An aspartate in the middle of a helical face was the most distinctive residue of this site, with glutamates close by and a stretch of alanine and leucine just along the helix. The target was a GTP-binding protein from Alphaproteobacteria, or possibly one domain of it, and the binder was an antibody Fv.

Target sequence: MTHIAQHLHDAFPEHSALIATLKIDDAHFQGLAEDFDALDQAIVHAEAGDDPATYERIEAMKKERLALLDTVAAYLAGKV

Starting design: VH: EVTLKESGPALVKPTQTLTLTCTFSGFFNPYEIKAVGWIRQPPGKALEWLANIEFDDEKSYNPSLKNRLTISKDTSKNQVVLTMTNMDPVDTATYYCARTRVGQFRVWGQGTMVTVSS VL: DIQMTQSPSSLSASVGDRVTITCLASEDINNFLAWYQQKPGKAPKLLIYAASTLRSGVPSRFSGSGSGTDYTLTISSLQPEDFATYYCQQAYTVPLTFGGGTKVEIK

Predicted structure:
């Protein structure tokens, strides 16, 4: 199963063109996008391992990912 | 973009307490910081993790140094402070603060060299 | 504590060479592994996270691989700017631990 639904374009389809522009032109947004990718990849990887020792960490990372999406949403709203 | 800068004394005498401050800026929302950590590097040697502090004030310490380290933050000043007691010449190193996420040190300060000598 | 054993401790290579650096964890770290590059007098830079994911802006000649306890950093064609010290670091559990470093020098 892919986690494409957590990709920033999928999360903000109404801002797709803006996201594409900011990924090229805005160093701060580039940092936010990479933070999201690092967190999303960590979740995908840990779930594929199916290791009970990491389940609490996976849940914490998912909560962190939601908070990061809220930050991205606010950032995009400031750029409209 | 987020930036970090270490500040503190360059020279400390043995047995004294070292206090280092990490000041961070360039964030849009303070929640994007998540966590700050401290790492040191003796001259010509490998990196050693010291401590982390999370946004929710959760702390973790290198157990080999636990009795000597205290980490705290002042959110109103965008600062994290590391205190290390009973300094010894073997503690001579460059000290870095870094923003950490998922245990990765993603943005580093420039580092500050601390020499412990009589 | 998870010990990270990095090898070799140093190597000499020429521009254009393929360079391979290995990192062995004392326990399975489930790909929670990062690679850093450090040049003299500078702070380390994160190159690779999650064992194989390149950080944005890192040249494609860098790649990471491995799983479980055995991890590798590869530079496919060494460039003059790649002469540096490289560190692996496990991000699986506290205490966070680094490898001893690999110094890559010009031959």
């Amino acid at each position: 199963m892919t986690h494409i639904a957590q990709h920033l374009h999928d999360a903000f389809p109404e801002h797709s063109a803006l996201i594409a522009t900011l990924k090229i032109d805005d160093a701060h947004f580039q940092g936010l996008a990479e933070d999201f990718d690092a967190l999303d990849q960590a979740i995908v990887h840990a779930e594929a391992g199916d290791d009970p020792a990491t389940y609490e960490r996976i849940e914490a990372m998912k909560k962190e990912r939601l908070a990061l999406l809220d930050t991205v949403a606010a950032y995009l709203a400031g750029k409209v | 973009e987020v930036t970090l800068k270490e500040s503190g004394p360059a020279l400390v005498k043995p047995t004294q307490t070292l206090t280092l401050t990490c000041t961070f800026s360039g964030f849009f929302n303070p929640y994007e910081i998540k966590a700050v950590g401290w790492i040191r590097q003796p001259p010509g040697k490998a990196l050693e993790w010291l401590a982390n502090i999370e946004f929710d004030d959760e702390k973790s310490y290198n157990p080999s140094l636990k009795n000597r380290l205290t980490i705290s933050k002042d959110t109103s000043k965008n600062q994290v402070v590391l205190t290390m007691t009973n300094m010894d010449p073997v503690d001579t190193a460059t000290y870095y603060c870094a923003r950490t996420r998922v245990g990765q040190f993603r943005v580093w300060g420039q580092g500050t060299m601390v020499t412990v000598s009589s | 504590d998870i010990q990270m054993t990095q090898s070799p401790s140093s190597l000499s290579a020429s521009v254009g060479d393929r360079v391979t650096i290995t990192c062995l964890a004392s326990e399975d770290i489930n790909n929670f592994l990062a690679w850093y590059q450090q040049k003299p007098g500078k702070a380390p830079k994160l190159l690779i996270y999650a064992a194989s994911t390149l950080r944005s802006g890192v040249p494609s000649r860098f790649s990471g691989s491995g799983s479980g306890t055995d991890y590798t950093l590869t530079i496919s064609s060494l460039q003059p700017e790649d002469f540096a010290t490289y560190y692996c670091q496990q991000a699986y559990t506290v205490p966070l631990t680094f490898g001893g470093g690999t110094k890559v020098e010009i031959k």

All structures and binding outcomes described here were computed, and none was measured. Numbering runs sequentially along each chain. Binder residues carry the label VH or VL, and unlabelled residues belong to the target. Each variant was made from the template, meaning the best design up to that point, and compared with it.

The first variant combined VH K34N/R101K with VL Y49K. VH Arg101 had formed salt bridges with Asp35, the central aspartate, and with Glu64. VL Tyr49 had hydrogen-bonded to Asp37 and rested on Ala38, while VH Lys34 had no stable contact. Predicted affinity was far lower, and the complex could not be modelled reliably. Lysine keeps arginine's charge but lacks its broad hydrogen-bonding group, and it cannot pack like a tyrosine ring, so either loss may have mattered.

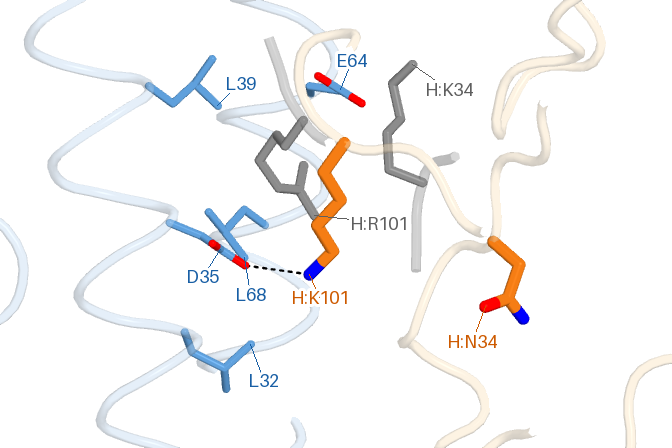
VH R101K/K34N near Asp35, Leu39 and Glu64, with old side chains gray, new ones orange and target residues blue. These views use one predicted model apiece and draw its polar contacts as dashes; a bond that most other predictions lack is treated as absent in the text.

VH F28K/R106K came with VL R55Y. VH Phe28 had lain against His28, Ala74 and Tyr75. Both arginines had paired with Glu34, and VH Arg106 with Asp35 as well. This variant had much lower predicted affinity and no dependable binding geometry. Plausibly it put a charge on a nonpolar patch while weakening the pairing with the acids.

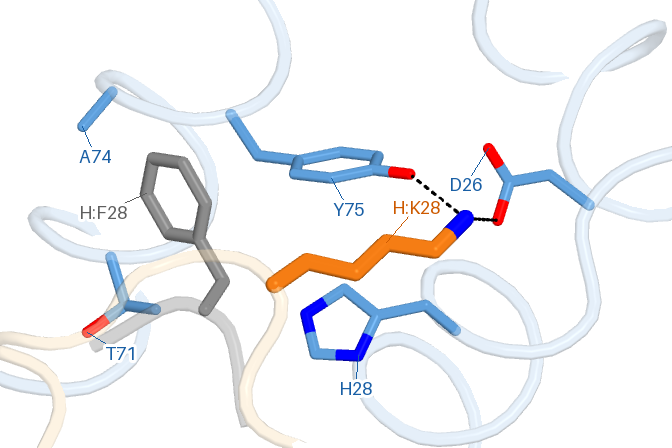
VH F28K beside His28, Ala74 and Tyr75.

VH P30D/Q104Y replaced a proline with no lasting contact and a glutamine that only grazed Ala38. Predicted affinity was higher, and the variant became the template. Neither new side chain held a steady contact, but VH Asn29 gained a hydrogen bond to Thr71, and VH Tyr31 bonded to Glu64 and packed against Ala67. The benefit was probably indirect, through loop shape.

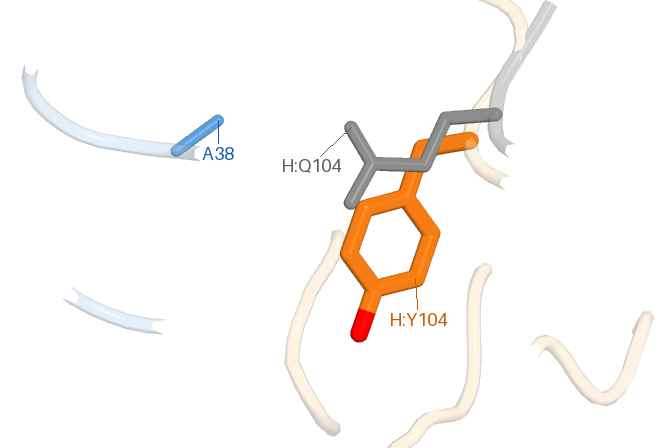
VH Q104Y next to Ala38.

In VH G26K/F28V, the glycine had made a backbone hydrogen bond to His28, and the phenylalanine had covered Ala74 and Tyr75. The result was far lower predicted affinity. Neither new residue engaged the target, VH Asn29 lost Thr71, and VH Glu54 came close to the like charge of Glu64. Valine may have been too short for the patch, or the loop may have needed glycine's flexibility.

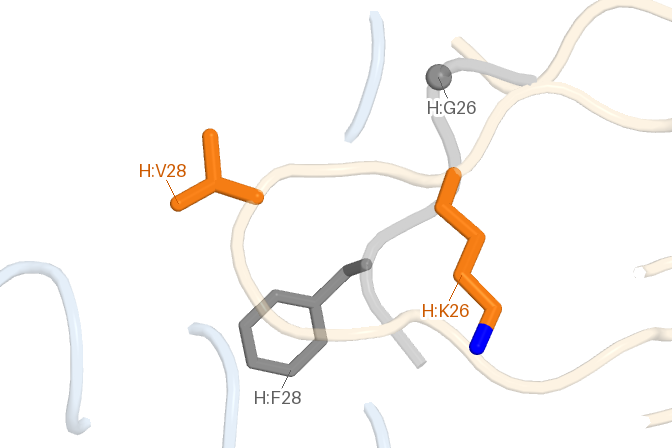
VH G26K/F28V, with the old binder superimposed on the new pose.

VH F28R/F55Q exchanged two aromatic rings, the first on Ala74 and Tyr75, the second on Glu64 and Ala67. Predicted affinity fell steeply, and no trustworthy pose emerged. Both replacements were polar, which likely suited these packing roles poorly.

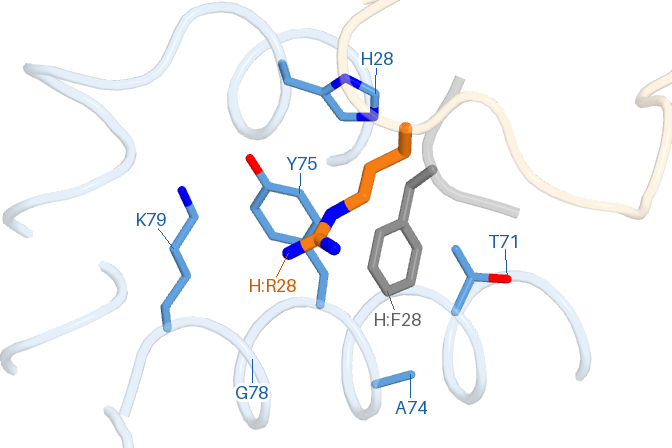
VH F28R near His28, Ala74 and Tyr75, with the variant laid onto the template's pose.

VH Y31F/V102D altered a tyrosine that had bonded to Glu64 and lain along Ala67, Leu68 and Thr71, and a valine that had sat among Leu39, Ala42 and Met61. Predicted affinity was far lower, and the binder could not be placed with confidence. Burying a carboxylate among nonpolar side chains is costly, although the missing tyrosine hydroxyl may also have contributed.

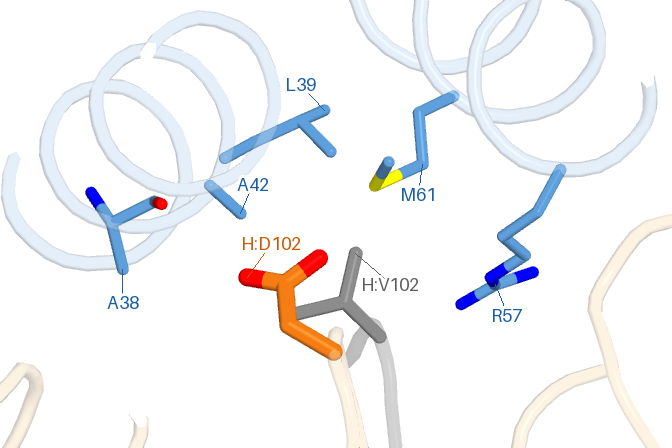
VH V102D among Leu39, Ala42, Arg57 and Met61.

VH Y31M/E32R changed the same tyrosine along with a glutamate that had hydrogen-bonded to His28 and touched Leu32. Here predicted affinity dropped a long way, with no reliable complex to inspect. Loss of the ring and reversal of the charge were both reasonable suspects.

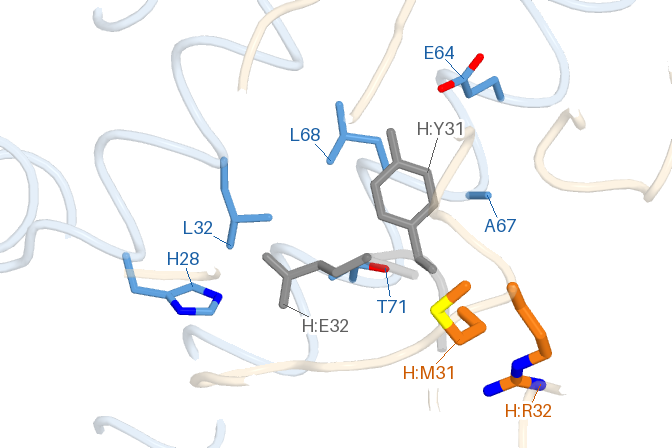
VH Y31M/E32R near His28, Leu32, Glu64 and Leu68, overlaid on the template's pose.

VL R55Y/S56V involved Glu34, which had formed a salt bridge with the arginine and brushed the serine. The variant's predicted affinity was much lower. VL Val56 packed against Glu34, but VL Tyr55 found no stable partner, and packing elsewhere was reshuffled. Nonpolar contact with an acid was probably a poor substitute for the salt bridge in this template.

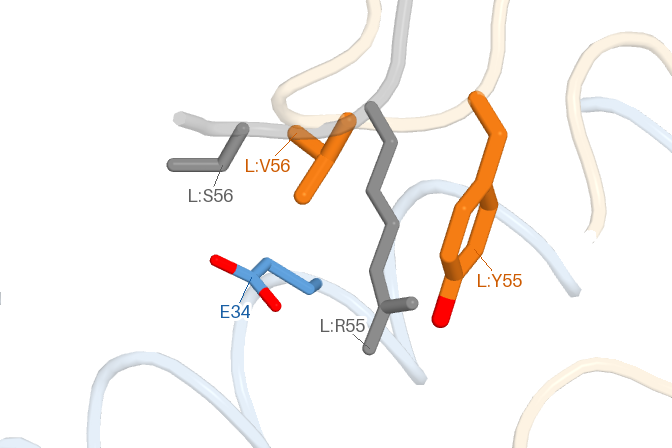
VL R55Y/S56V beside Glu34.

VH N29G was paired with VL F32Y. The asparagine had bonded to Thr71, and the phenylalanine had rested on Ala42 and Ala46. Predicted affinity was essentially unchanged, so the template stayed. VL Tyr32 met His45 and hydrogen-bonded to Asp51, but the Thr71 bond disappeared, as did backbone bonds from VH Val102 and VL Ala91 to Arg57. Gains and losses apparently cancelled.

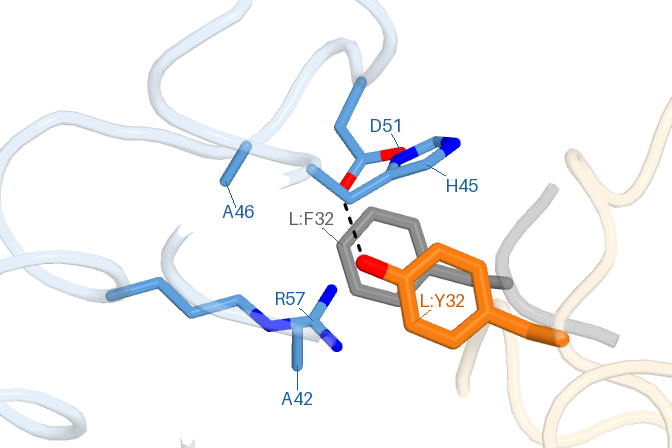
VL F32Y near His45, Ala46 and Asp51.

VH F28L/R101I replaced the ring on Ala74 and Tyr75 and the arginine that bridged Asp35 and Glu64. This pair gave higher predicted affinity and was carried forward. VH Leu28 lay against His28 and Tyr75, and VH Ile101 against Asp35, Ala38 and Leu39. Although flanked by acids, VH position 101 could reach nonpolar helix surface, and covering it may have been worth more than salt bridges that compete with water. Neither replacement was tested alone.

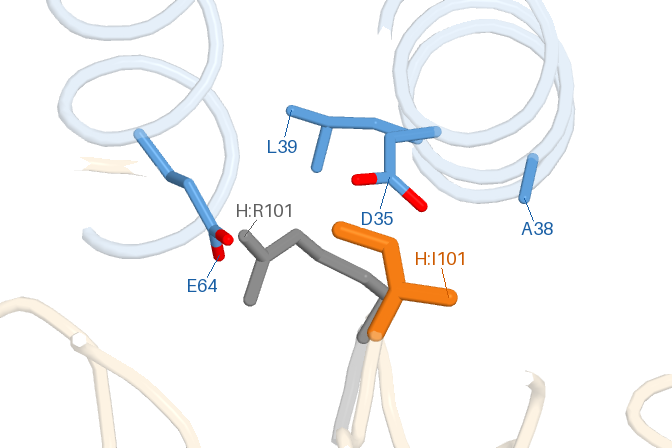
VH R101I with Asp35, Ala38, Leu39 and Glu64.

Next came VH F27Y/E32L/V102M. The phenylalanine had only skimmed His28, the glutamate had packed against it, and the valine had touched Ala38, Leu39, Ala42 and Met61. Predicted affinity rose, making this the new template. VH Tyr27 lay along His28, Gly31 and Leu32 and hydrogen-bonded to Asp35, while VH Met102 reached Ile43 as well as Ala42 and Met61. VH Leu32 made no steady contact, but VH Asp30 now bonded to His28. A ring can lie close to a helix where glycine leaves room, so the anchored tyrosine may have helped, as may methionine's longer reach.

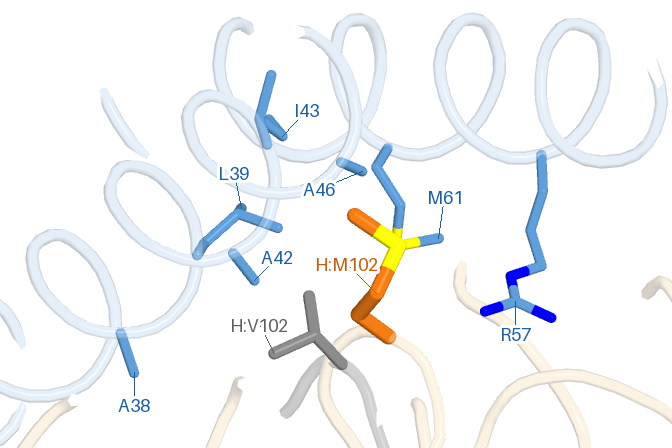
VH V102M among Leu39, Ala42, Ile43 and Met61.

VH Y27F/I101V removed the hydroxyl that bonded to Asp35 and shortened the side chain on Asp35, Ala38 and Leu39. Small as the changes were, predicted affinity was far lower, and no convincing pose was found. Both old residues had met Asp35, so the variant may have loosened the centre of the site from two sides.

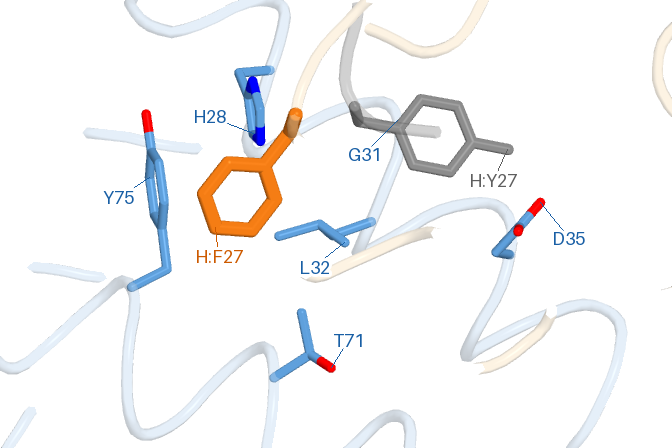
VH Y27F near His28, Gly31, Leu32 and Asp35, overlaid on the template's pose.

VH Y27L/R99Y/I101K changed those two positions and the arginine that paired with Asp35 and Glu64. A large fall in predicted affinity followed, leaving the binding geometry uncertain. Leucine could not supply the tyrosine's hydrogen bond, and a lysine facing nonpolar surface presumably could not stand in for VH Arg99.

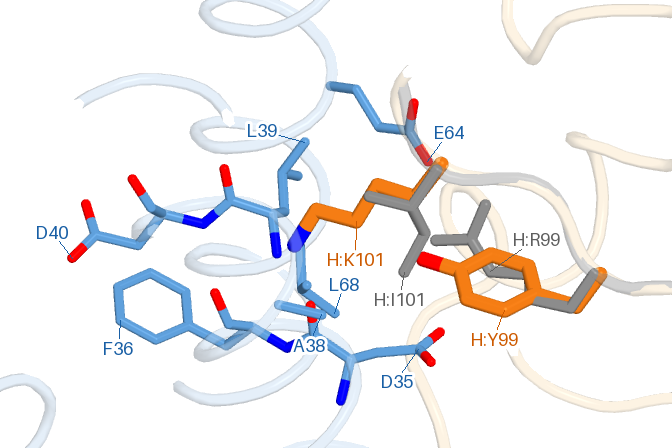
VH R99Y/I101K near Asp35, Leu39 and Glu64, overlaid on the template's pose.

VH D30E/I101V lengthened the acid bonded to His28 and trimmed the isoleucine on Asp35, Ala38 and Leu39. Predicted affinity was lower. VH Glu30 lost His28, VH Val101 kept only Ala38 and Leu39, and VH Tyr31 lost its contacts with Leu32 and Asp35. Since both replacements preserved chemical character, side-chain length seemed to matter at one or both positions.

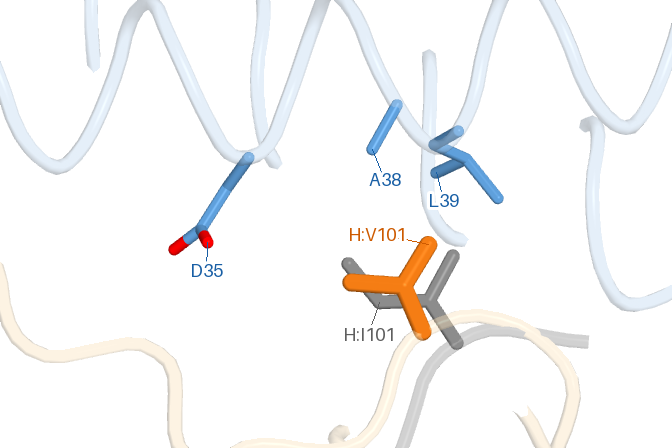
VH I101V against Asp35, Ala38 and Leu39.

VH Y27F/M102V was combined with VL F32Y. VH Tyr27 had bonded to Asp35, VH Met102 had touched Ala42, Ile43 and Met61, and VL Phe32 had met Ala46, Thr54 and Arg57. The combination had lower predicted affinity. In a shifted pose, VH Phe27 lay on His28 and Tyr75, away from Asp35, and VH Val102 touched Leu39 and Ala42. VL Tyr32 again bonded to Asp51, apparently without making up for the changes in VH.

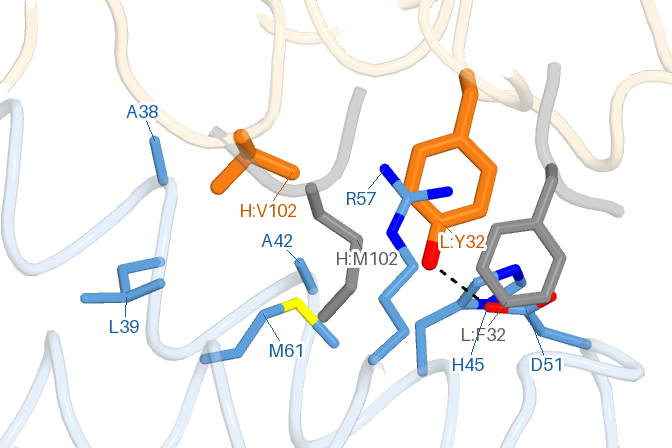
VH M102V and VL F32Y with Leu39, Ala42, His45, Asp51 and Met61.

In VH Y104A/R106K, the tyrosine had scarcely reached Ala42, whereas the arginine had bridged Glu34 and Asp35. Predicted affinity came out much lower. VH Ala104 made no stable contact, and VH Lys106 kept Asp35 and bonded to the Gly31 backbone but lost Glu34. The binder shifted, and VH Tyr27 lost its bond to Asp35. Arginine may have spanned the two acids better, or VH Tyr104 may have supported the loop.

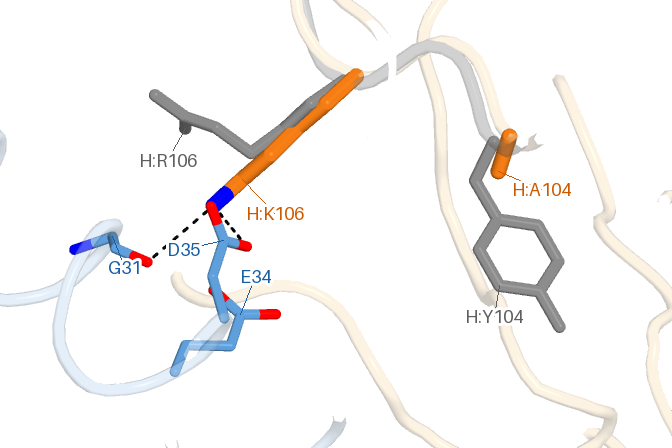
VH Y104A/R106K near Gly31, Glu34 and Asp35, with the old binder superimposed on the new pose.

VH Y27F/D30P changed the residues hydrogen-bonded to Asp35 and His28, respectively. Predicted affinity was far lower. VH Phe27 again lay against His28 and Tyr75, VH Pro30 held no contact, and VH Tyr31 lost Leu32, Asp35 and Thr71. The tyrosine and aspartate had probably helped to seat this whole loop.

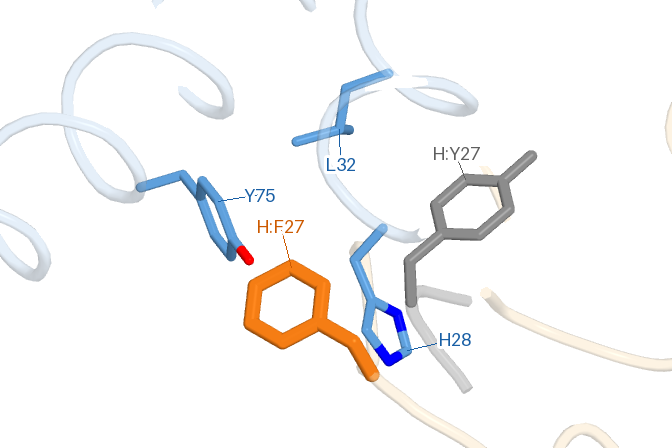
VH Y27F near His28, Leu32 and Tyr75, with the old binder superimposed on the new pose.

The best design overall carried VH F27Y/F28L/P30D/E32L/R101I/V102M/Q104Y with VL unchanged. Its predicted affinity was far higher than that of the starting design, and its interface was modelled with confidence.

Final design: VH: EVTLKESGPALVKPTQTLTLTCTFSGYLNDYLIKAVGWIRQPPGKALEWLANIEFDDEKSYNPSLKNRLTISKDTSKNQVVLTMTNMDPVDTATYYCARTIMGYFRVWGQGTMVTVSS VL: DIQMTQSPSSLSASVGDRVTITCLASEDINNFLAWYQQKPGKAPKLLIYAASTLRSGVPSRFSGSGSGTDYTLTISSLQPEDFATYYCQQAYTVPLTFGGGTKVEIK

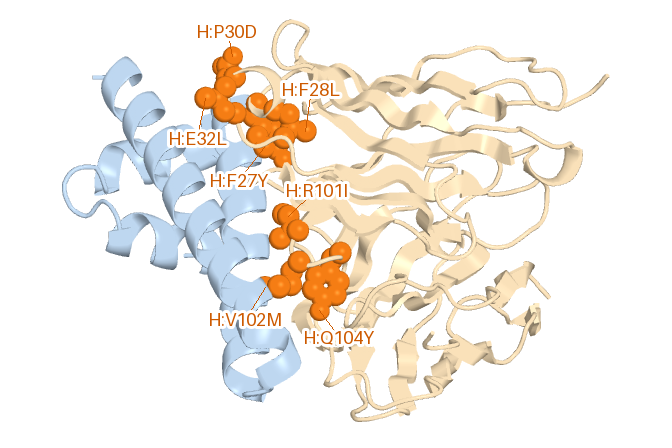
The final complex, with the target pale blue, the binder pale orange and side chains that differ from the start as orange spheres.

Because replacements always came in groups, the preferences at single positions remained inferences. The predictions favored a binder that surrounded Asp35, with hydrogen bonds from tyrosines at VH 27 and 31 and salt bridges from arginines at VH 99 and 106, which also reached Glu64 and Glu34, respectively. Beside this polar centre they favored sizeable nonpolar side chains: isoleucine at VH 101 over Ala38 and Leu39, and methionine at VH 102 against Ala42, Ile43 and Met61. At the edges, the best design had aspartate at VH 30 for His28, leucine at VH 28, and aromatic packing from VH Phe55, VL Phe32, VL Tyr49 and VL Tyr92.

The predictions disfavored variants that put a charge at VH 28 or 102, removed the tyrosine at VH 27 or 31, shortened VH Ile101 or VH Met102 to valine, or replaced the arginines at VH 99, VH 106 or VL 55. In all, they favored polar groups of the right reach at the acids and histidine, and close nonpolar packing on the helix surface alongside.